Side-chain substitutions in an antibody Fv designed against a ThiS family protein

The target was a bacterial ThiS family protein: MRINLKSNYLLLGSINIDSIDLDVAEITLKELVRIISNRSTTSASLEYLNSDGTKLQPVFEVHVNGRILDLCENGVDTVLRDRDTVDFYLEPPYGG

The starting Fv, with each chain numbered sequentially: VH: QVQLKESGPDLVQPSQTLSLTCTVSGFSLTDYPVHWVRQPPGKGLEWVGTLFTDGSTAYNSALKSRLSISRDTSKNQVFLKLSSLETEDTAMYYCTRDVTNLNFILGLDYWGQGTSVTVSS VL: DIQMTQTTSSLSASLGDRVTFSCRASQDVDDELNWYQQKPDGTVKLLIFYAGILPSGVPSRFSGSGSGTDYSLTIANLEQEDFATYFCQQVYETEPTFGSGTKLEIK

All structures and effects described here were computed, and none has been confirmed by experiment.

The first step was VL E32N, in CDR-L1, under which the predicted interface became stronger. Glu32 had formed a salt bridge with target Arg39 and had both hydrogen-bonded to and packed against target Asn38. Asn32 hydrogen-bonded to both of these helix residues, while VL Ile53 gained contact with target Ile27. A short, neutral amide apparently served this polar site without needing a charge. The variant became the running best.

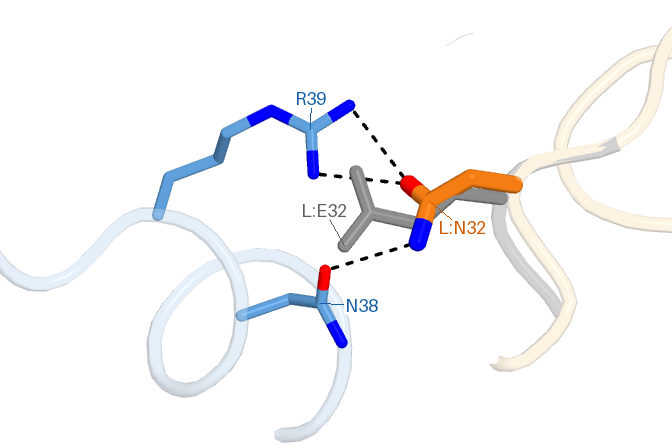
VL E32N beside target Asn38 and Arg39, with the old side chain in gray, the new one in orange and target residues in blue. In every panel, a dashed line is a polar contact in that particular model; only those that persist from model to model count as bonds in the text.

With VH L102F in place in CDR-H3, predicted binding fell. Leu102 had rested against target Ile17 and Ile20, whereas Phe102 reached only Ile17. Both side chains are hydrophobic, so the difference probably lay in shape, a flat, rigid ring fitting the isoleucines less well than a branched chain. Leucine was kept.

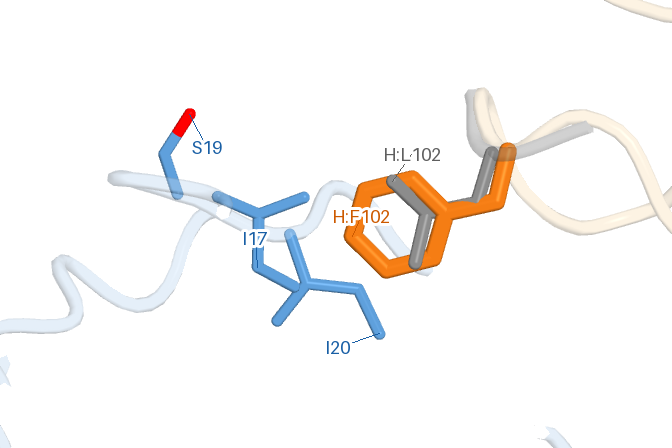
VH L102F near target Ile17, Ser19 and Ile20.

With VH R97K, at the base of CDR-H3, the design likely ranked alongside the running best as a binder. Arg97 had only grazed target Asp23, and Lys97 made no persistent contact with the target. A backbone hydrogen bond between VH Asn101 and target Asp21 also disappeared, at no evident cost. Arginine remained.

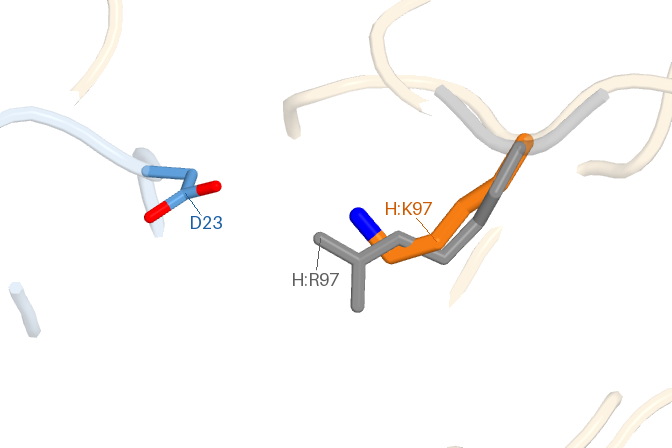
VH R97K near target Asp23.

VH L102V, compared with the running best, was predicted to preserve affinity. Although a carbon shorter than leucine, valine still lay against both Ile17 and Ile20 of the target. Taken with the phenylalanine result, this suggested that fitting both isoleucines mattered more than bulk. Valine offered no advantage and was not adopted.

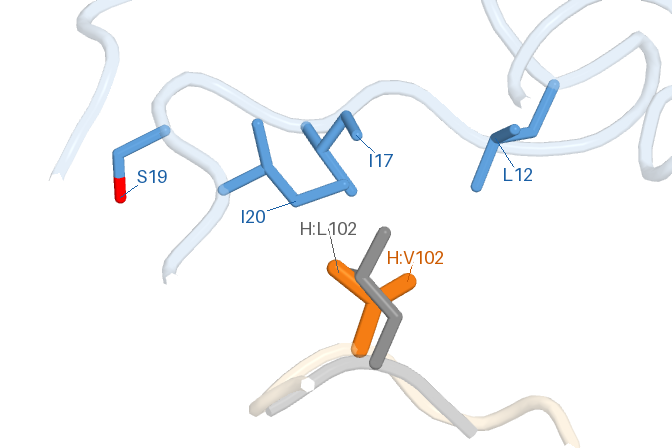
VH L102V with target Leu12, Ile17, Ser19 and Ile20.

The consequence of VL N32W for complex formation was a predicted loss. Tryptophan exchanged the hydrogen bonds of Asn32 for packing against target Ile35 and Arg39. Elsewhere, VH Leu102 lost target Ile17, and hydrogen bonds from the VH Ile105 backbone to target Arg39 and from VH Tyr110 to target Asp23 vanished. New contacts by VH Asn101 and VL Tyr50 did not compensate. The bulky indole may have shifted the neighboring CDR-H3, and Asn32 was retained.

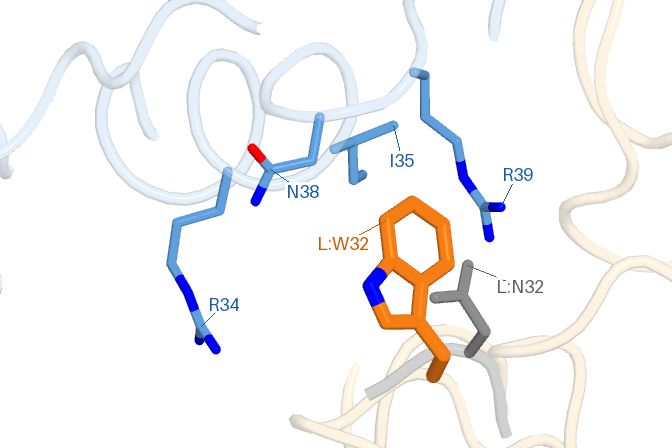
VL N32W with target Arg34, Ile35, Asn38 and Arg39.

Applied to the running best, VH S56D was neutral for computed binding. Neither serine nor aspartate at this CDR-H2 position made lasting contact with the target, so the added charge presumably had nothing to act on. It was not carried forward.

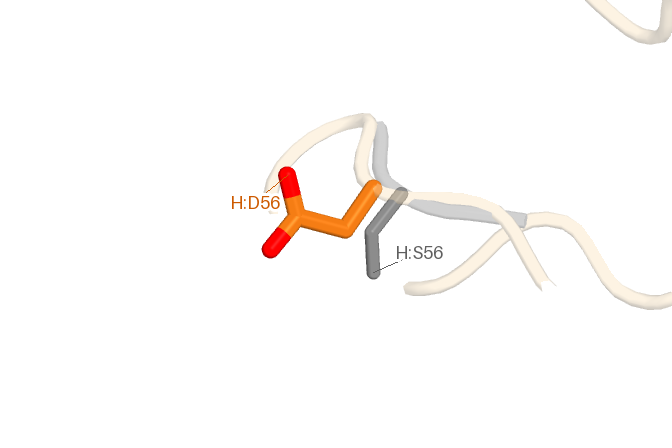
VH S56D, with no target residue close enough to be drawn.

Under VH F104M, in CDR-H3, the modelled interface became neither stronger nor weaker. Phe104 had lain against target Arg39, while the flexible methionine merely brushed target Ile35 and Asn38. VH Asn101 gained packing with target Ile20, and VL Asp30 lost a hydrogen bond to target Asn38. The aromatic contact thus seemed dispensable or readily offset, but phenylalanine stayed.

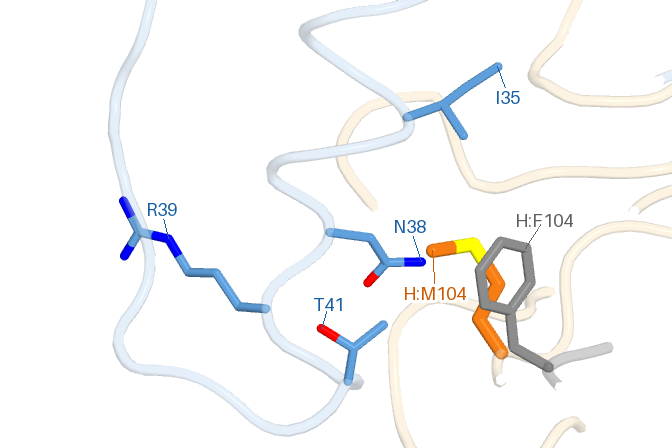
VH F104M with target Ile35, Asn38, Arg39 and Thr41.

With VL Y50F in place in CDR-L2, predicted binding rose. Tyr50 had hydrogen-bonded to the target helix in the starting design, but in the running best it only packed against target Arg34 and Ile35. Phe50 kept that packing and extended it to target Asn38. A hydroxyl group is costly to bury without a partner, and removing it may have let the ring settle more closely on the helix. This variant became the running best.

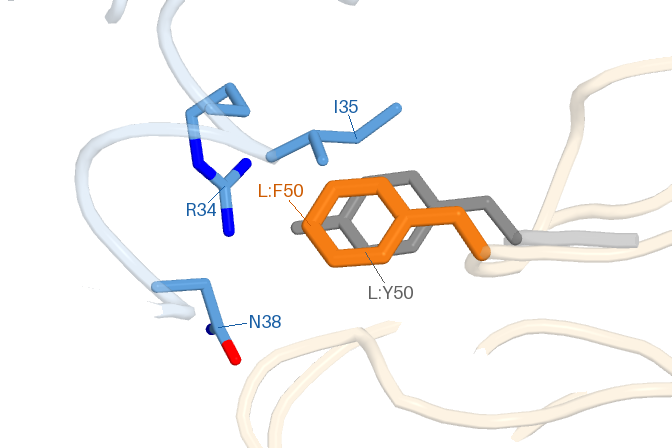
VL Y50F with target Arg34, Ile35 and Asn38.

With VL N32E and VL L54R together, the design was expected to rank level with the running best. Glutamate recovered its original contacts, including the salt bridge to target Arg39. In CDR-L2, Leu54 had skimmed target Val24, and Arg54 did little more with Val24 and Ala25. Arg54 might have offset a cost of the reversion, or Asn32 might have mattered less once Phe50 was present; the pair could not distinguish these possibilities. Neither substitution was kept.

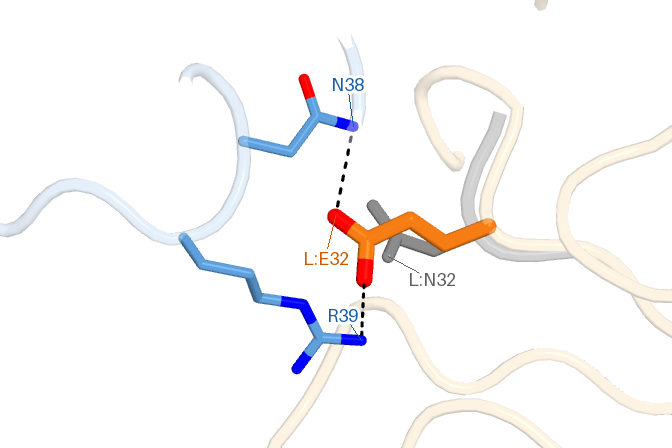
VL N32E beside target Asn38 and Arg39.

VL N32R, compared with the running best, was predicted to leave affinity about the same. Arginine gave up the hydrogen bonds of Asn32, bonded instead to the backbone of target Arg34, and brought a like charge close to target Arg39. In VH, Val99, Asn101 and Ile105 lost backbone hydrogen bonds, while Asn101 gained contacts with target Ser19 and Ile20. These shifts did not readily explain the level result, but they suggested that charge alone did not govern this position. Asn32 remained.

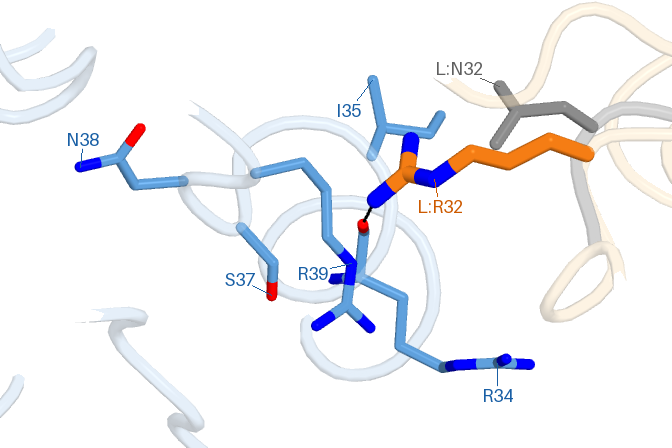
VL N32R with target Arg34, Ile35, Ser37, Asn38 and Arg39.

For VH V99K combined with VH Y110H, both in CDR-H3, the predicted consequence was a large loss. Val99 had packed against target Asp23 and shared a backbone hydrogen bond with it, whereas Tyr110 had been only marginally in contact with that residue. The variant could not be placed reliably on the target, so its contacts were unknown. Disturbing the close fit at Val99 was a plausible cause, but neither substitution was tested alone. Both were discarded.

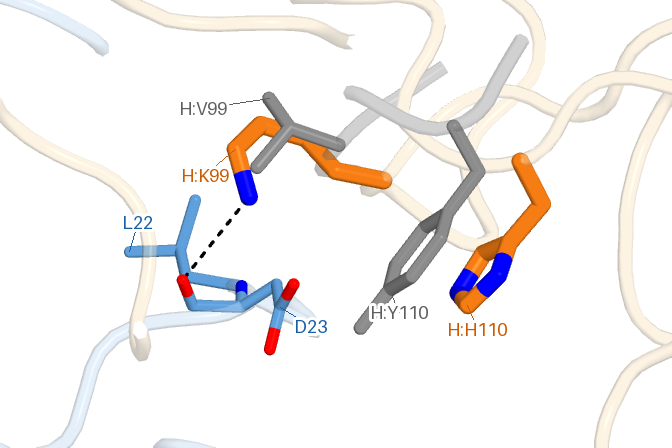
VH V99K and VH Y110H near target Leu22 and Asp23.

Applied to the running best, VH L102N disfavored binding in the prediction. Asparagine is close to leucine in size but polar, and it replaced the packing against target Ile17 and Ile20 with glancing contacts to those residues and to Ser19 and Asp21. Together with the valine and phenylalanine variants, this pointed to a preference for a branched aliphatic side chain. Leu102 was again retained.

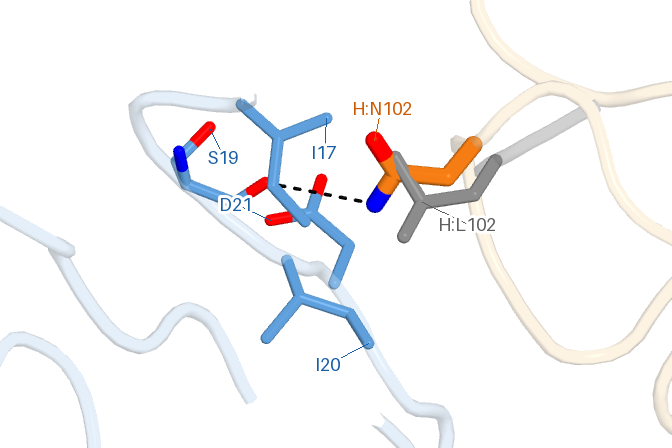
VH L102N with target Ile17, Ser19, Ile20 and Asp21.

Under VH D109S and VL L54K together, the computed interface became stronger. Asp109, in CDR-H3, had held its negative charge close to target Asp23. Ser109 instead hydrogen-bonded to Asp23 and packed against it, while VL Ser56 gave up a hydrogen bond and packing with the same residue. Lys54, like the leucine before it, scarcely reached target Val24. Trading repulsion for a hydrogen bond was the more obvious explanation, although the separate contributions were not established. Both substitutions entered the running best.

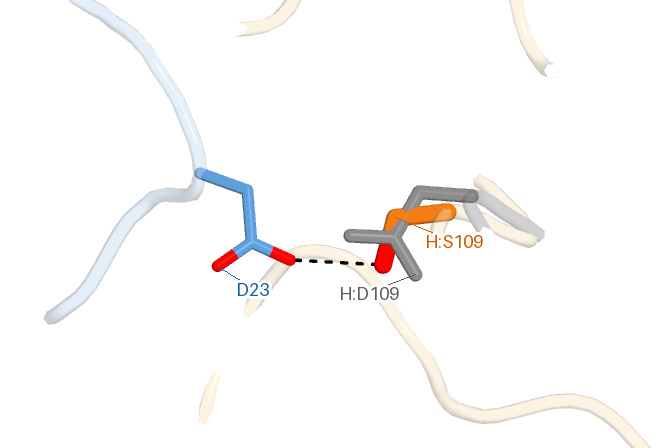
VH D109S beside target Asp23.

With VH Y32R and VH T53L in place, predicted binding stayed level. In CDR-H1, Tyr32 had made only slight contact with target Asp21, whereas Arg32 formed a salt bridge with target Asp23. Position 53, in CDR-H2, did not engage the target as either threonine or leucine. The pair was not adopted.

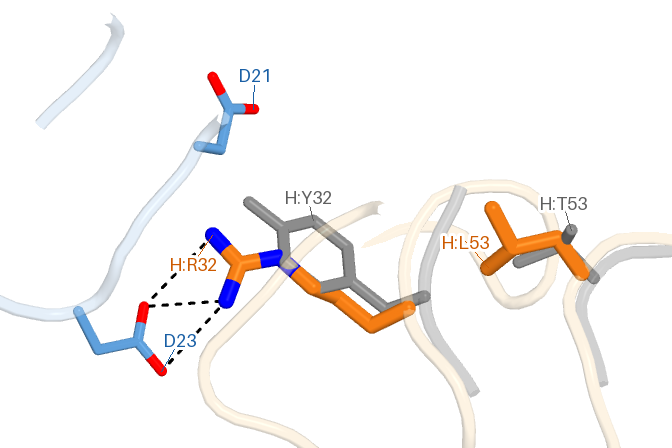
VH Y32R and VH T53L, with target Asp21 and Asp23.

With VH Y32R and VL V91T, the design likely ranked alongside the running best as a binder. Arg32 again paired with target Asp23. In CDR-L3, threonine added a hydroxyl while keeping the shape of valine, turning a faint contact with target Arg39 into a hydrogen bond. VH Asn101 also gained packing against target Ile20. The extra contacts brought no evident benefit, and neither substitution was kept.

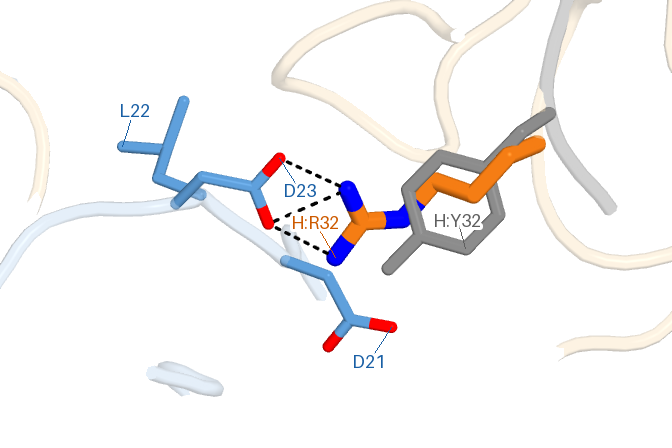
VH Y32R with target Asp21, Leu22 and Asp23.

VH Y32R alone, compared with the running best, was predicted to preserve affinity. The salt bridge to target Asp23 reappeared, as did the contact between VH Asn101 and target Ile20. Since all the variants carrying this arginine were neutral, the ion pair may only have repaid the cost of stripping water from the charges and immobilizing a long side chain. Tyr32 stayed.

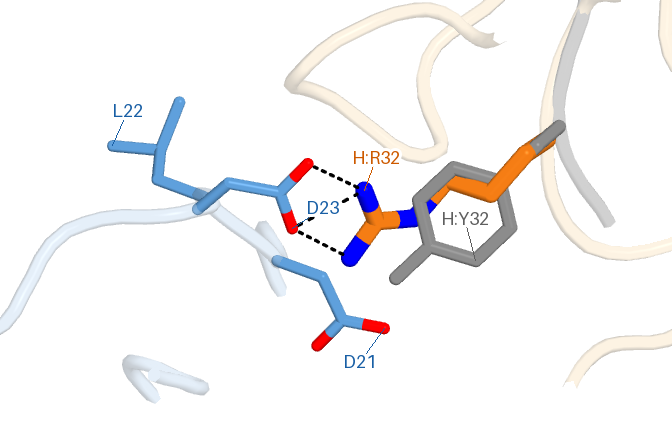
VH Y32R as a single substitution, with target Asp21, Leu22 and Asp23.

VL P55V, in CDR-L2, made no appreciable difference to modelled complex formation. Pro55 had lightly touched target Asp23 and Val24, and valine grazed only Asp23. VH Tyr110 gained packing with target Asp23, while VH Leu106 lost its contact with target Ile35. The rigidity of proline appeared unnecessary here, but valine brought no gain and was not adopted.

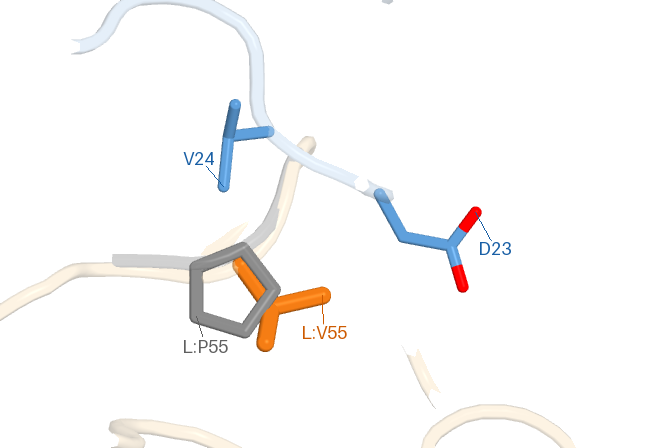
VL P55V near target Asp23 and Val24.

The best design overall carried VL E32N, VL Y50F, VL L54K and VH D109S. It was predicted to bind far better than the starting Fv, and its interface was modelled with confidence.

Its sequence was: VH: QVQLKESGPDLVQPSQTLSLTCTVSGFSLTDYPVHWVRQPPGKGLEWVGTLFTDGSTAYNSALKSRLSISRDTSKNQVFLKLSSLETEDTAMYYCTRDVTNLNFILGLSYWGQGTSVTVSS VL: DIQMTQTTSSLSASLGDRVTFSCRASQDVDDNLNWYQQKPDGTVKLLIFFAGIKPSGVPSRFSGSGSGTDYSLTIANLEQEDFATYFCQQVYETEPTFGSGTKLEIK

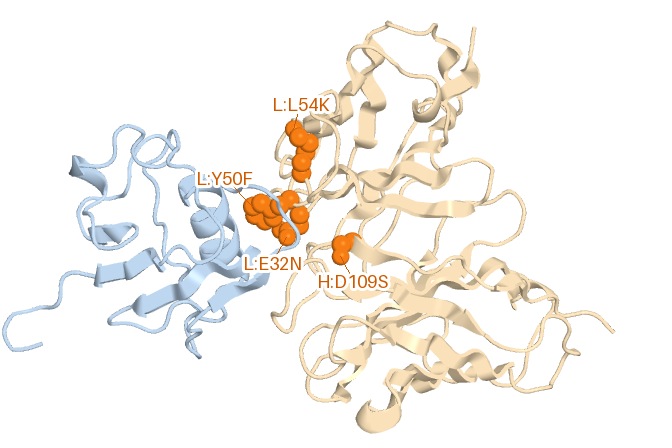
The whole final complex, with the target in pale blue, the Fv in pale orange and the side chains that differ from the start as orange spheres.

The predictions favored a binder that engaged both the target helix spanning Glu31 to Arg39 and the strand and loops from Ile17 to Ala25. Against the helix, they favored an aromatic ring without a hydroxyl at VL 50, lying on Arg34, Ile35 and Asn38. At VL 32 they leaned toward a small amide bonding to Asn38 and Arg39, although arginine was tolerated and glutamate fared worse only in the starting background. VL Asp30 and Asp31 paired with target Arg34, VL Ile53 covered target Glu31, and VH 104 to 106 met target Arg39 and Ile35. Of these supporting positions only VH 104 was varied, and it accepted methionine.

Along the strand and loops, the predictions favored leucine or valine at VH 102, against target Ile17 and Ile20. VH 99 to 101 hydrogen-bonded to the backbone of target Asp21 and Asp23, while VL Phe49 and Ser56 held the loop around target Val24. Target Asp23 formed a salt bridge with VH Arg97 in the final model and appeared to prefer a small, neutral hydrogen-bond donor to an acid at VH 109, though that serine was tested only alongside VL Lys54.

The substitutions to avoid, on these predictions, were tryptophan at VL 32, phenylalanine or asparagine at VH 102, and above all the combination of VH V99K and Y110H. A further salt bridge to Asp23 added no predicted affinity, nor did the changes tried in CDR-H2. What the predictions favored was close-fitting nonpolar contact and compact polar side chains placed directly against their partners.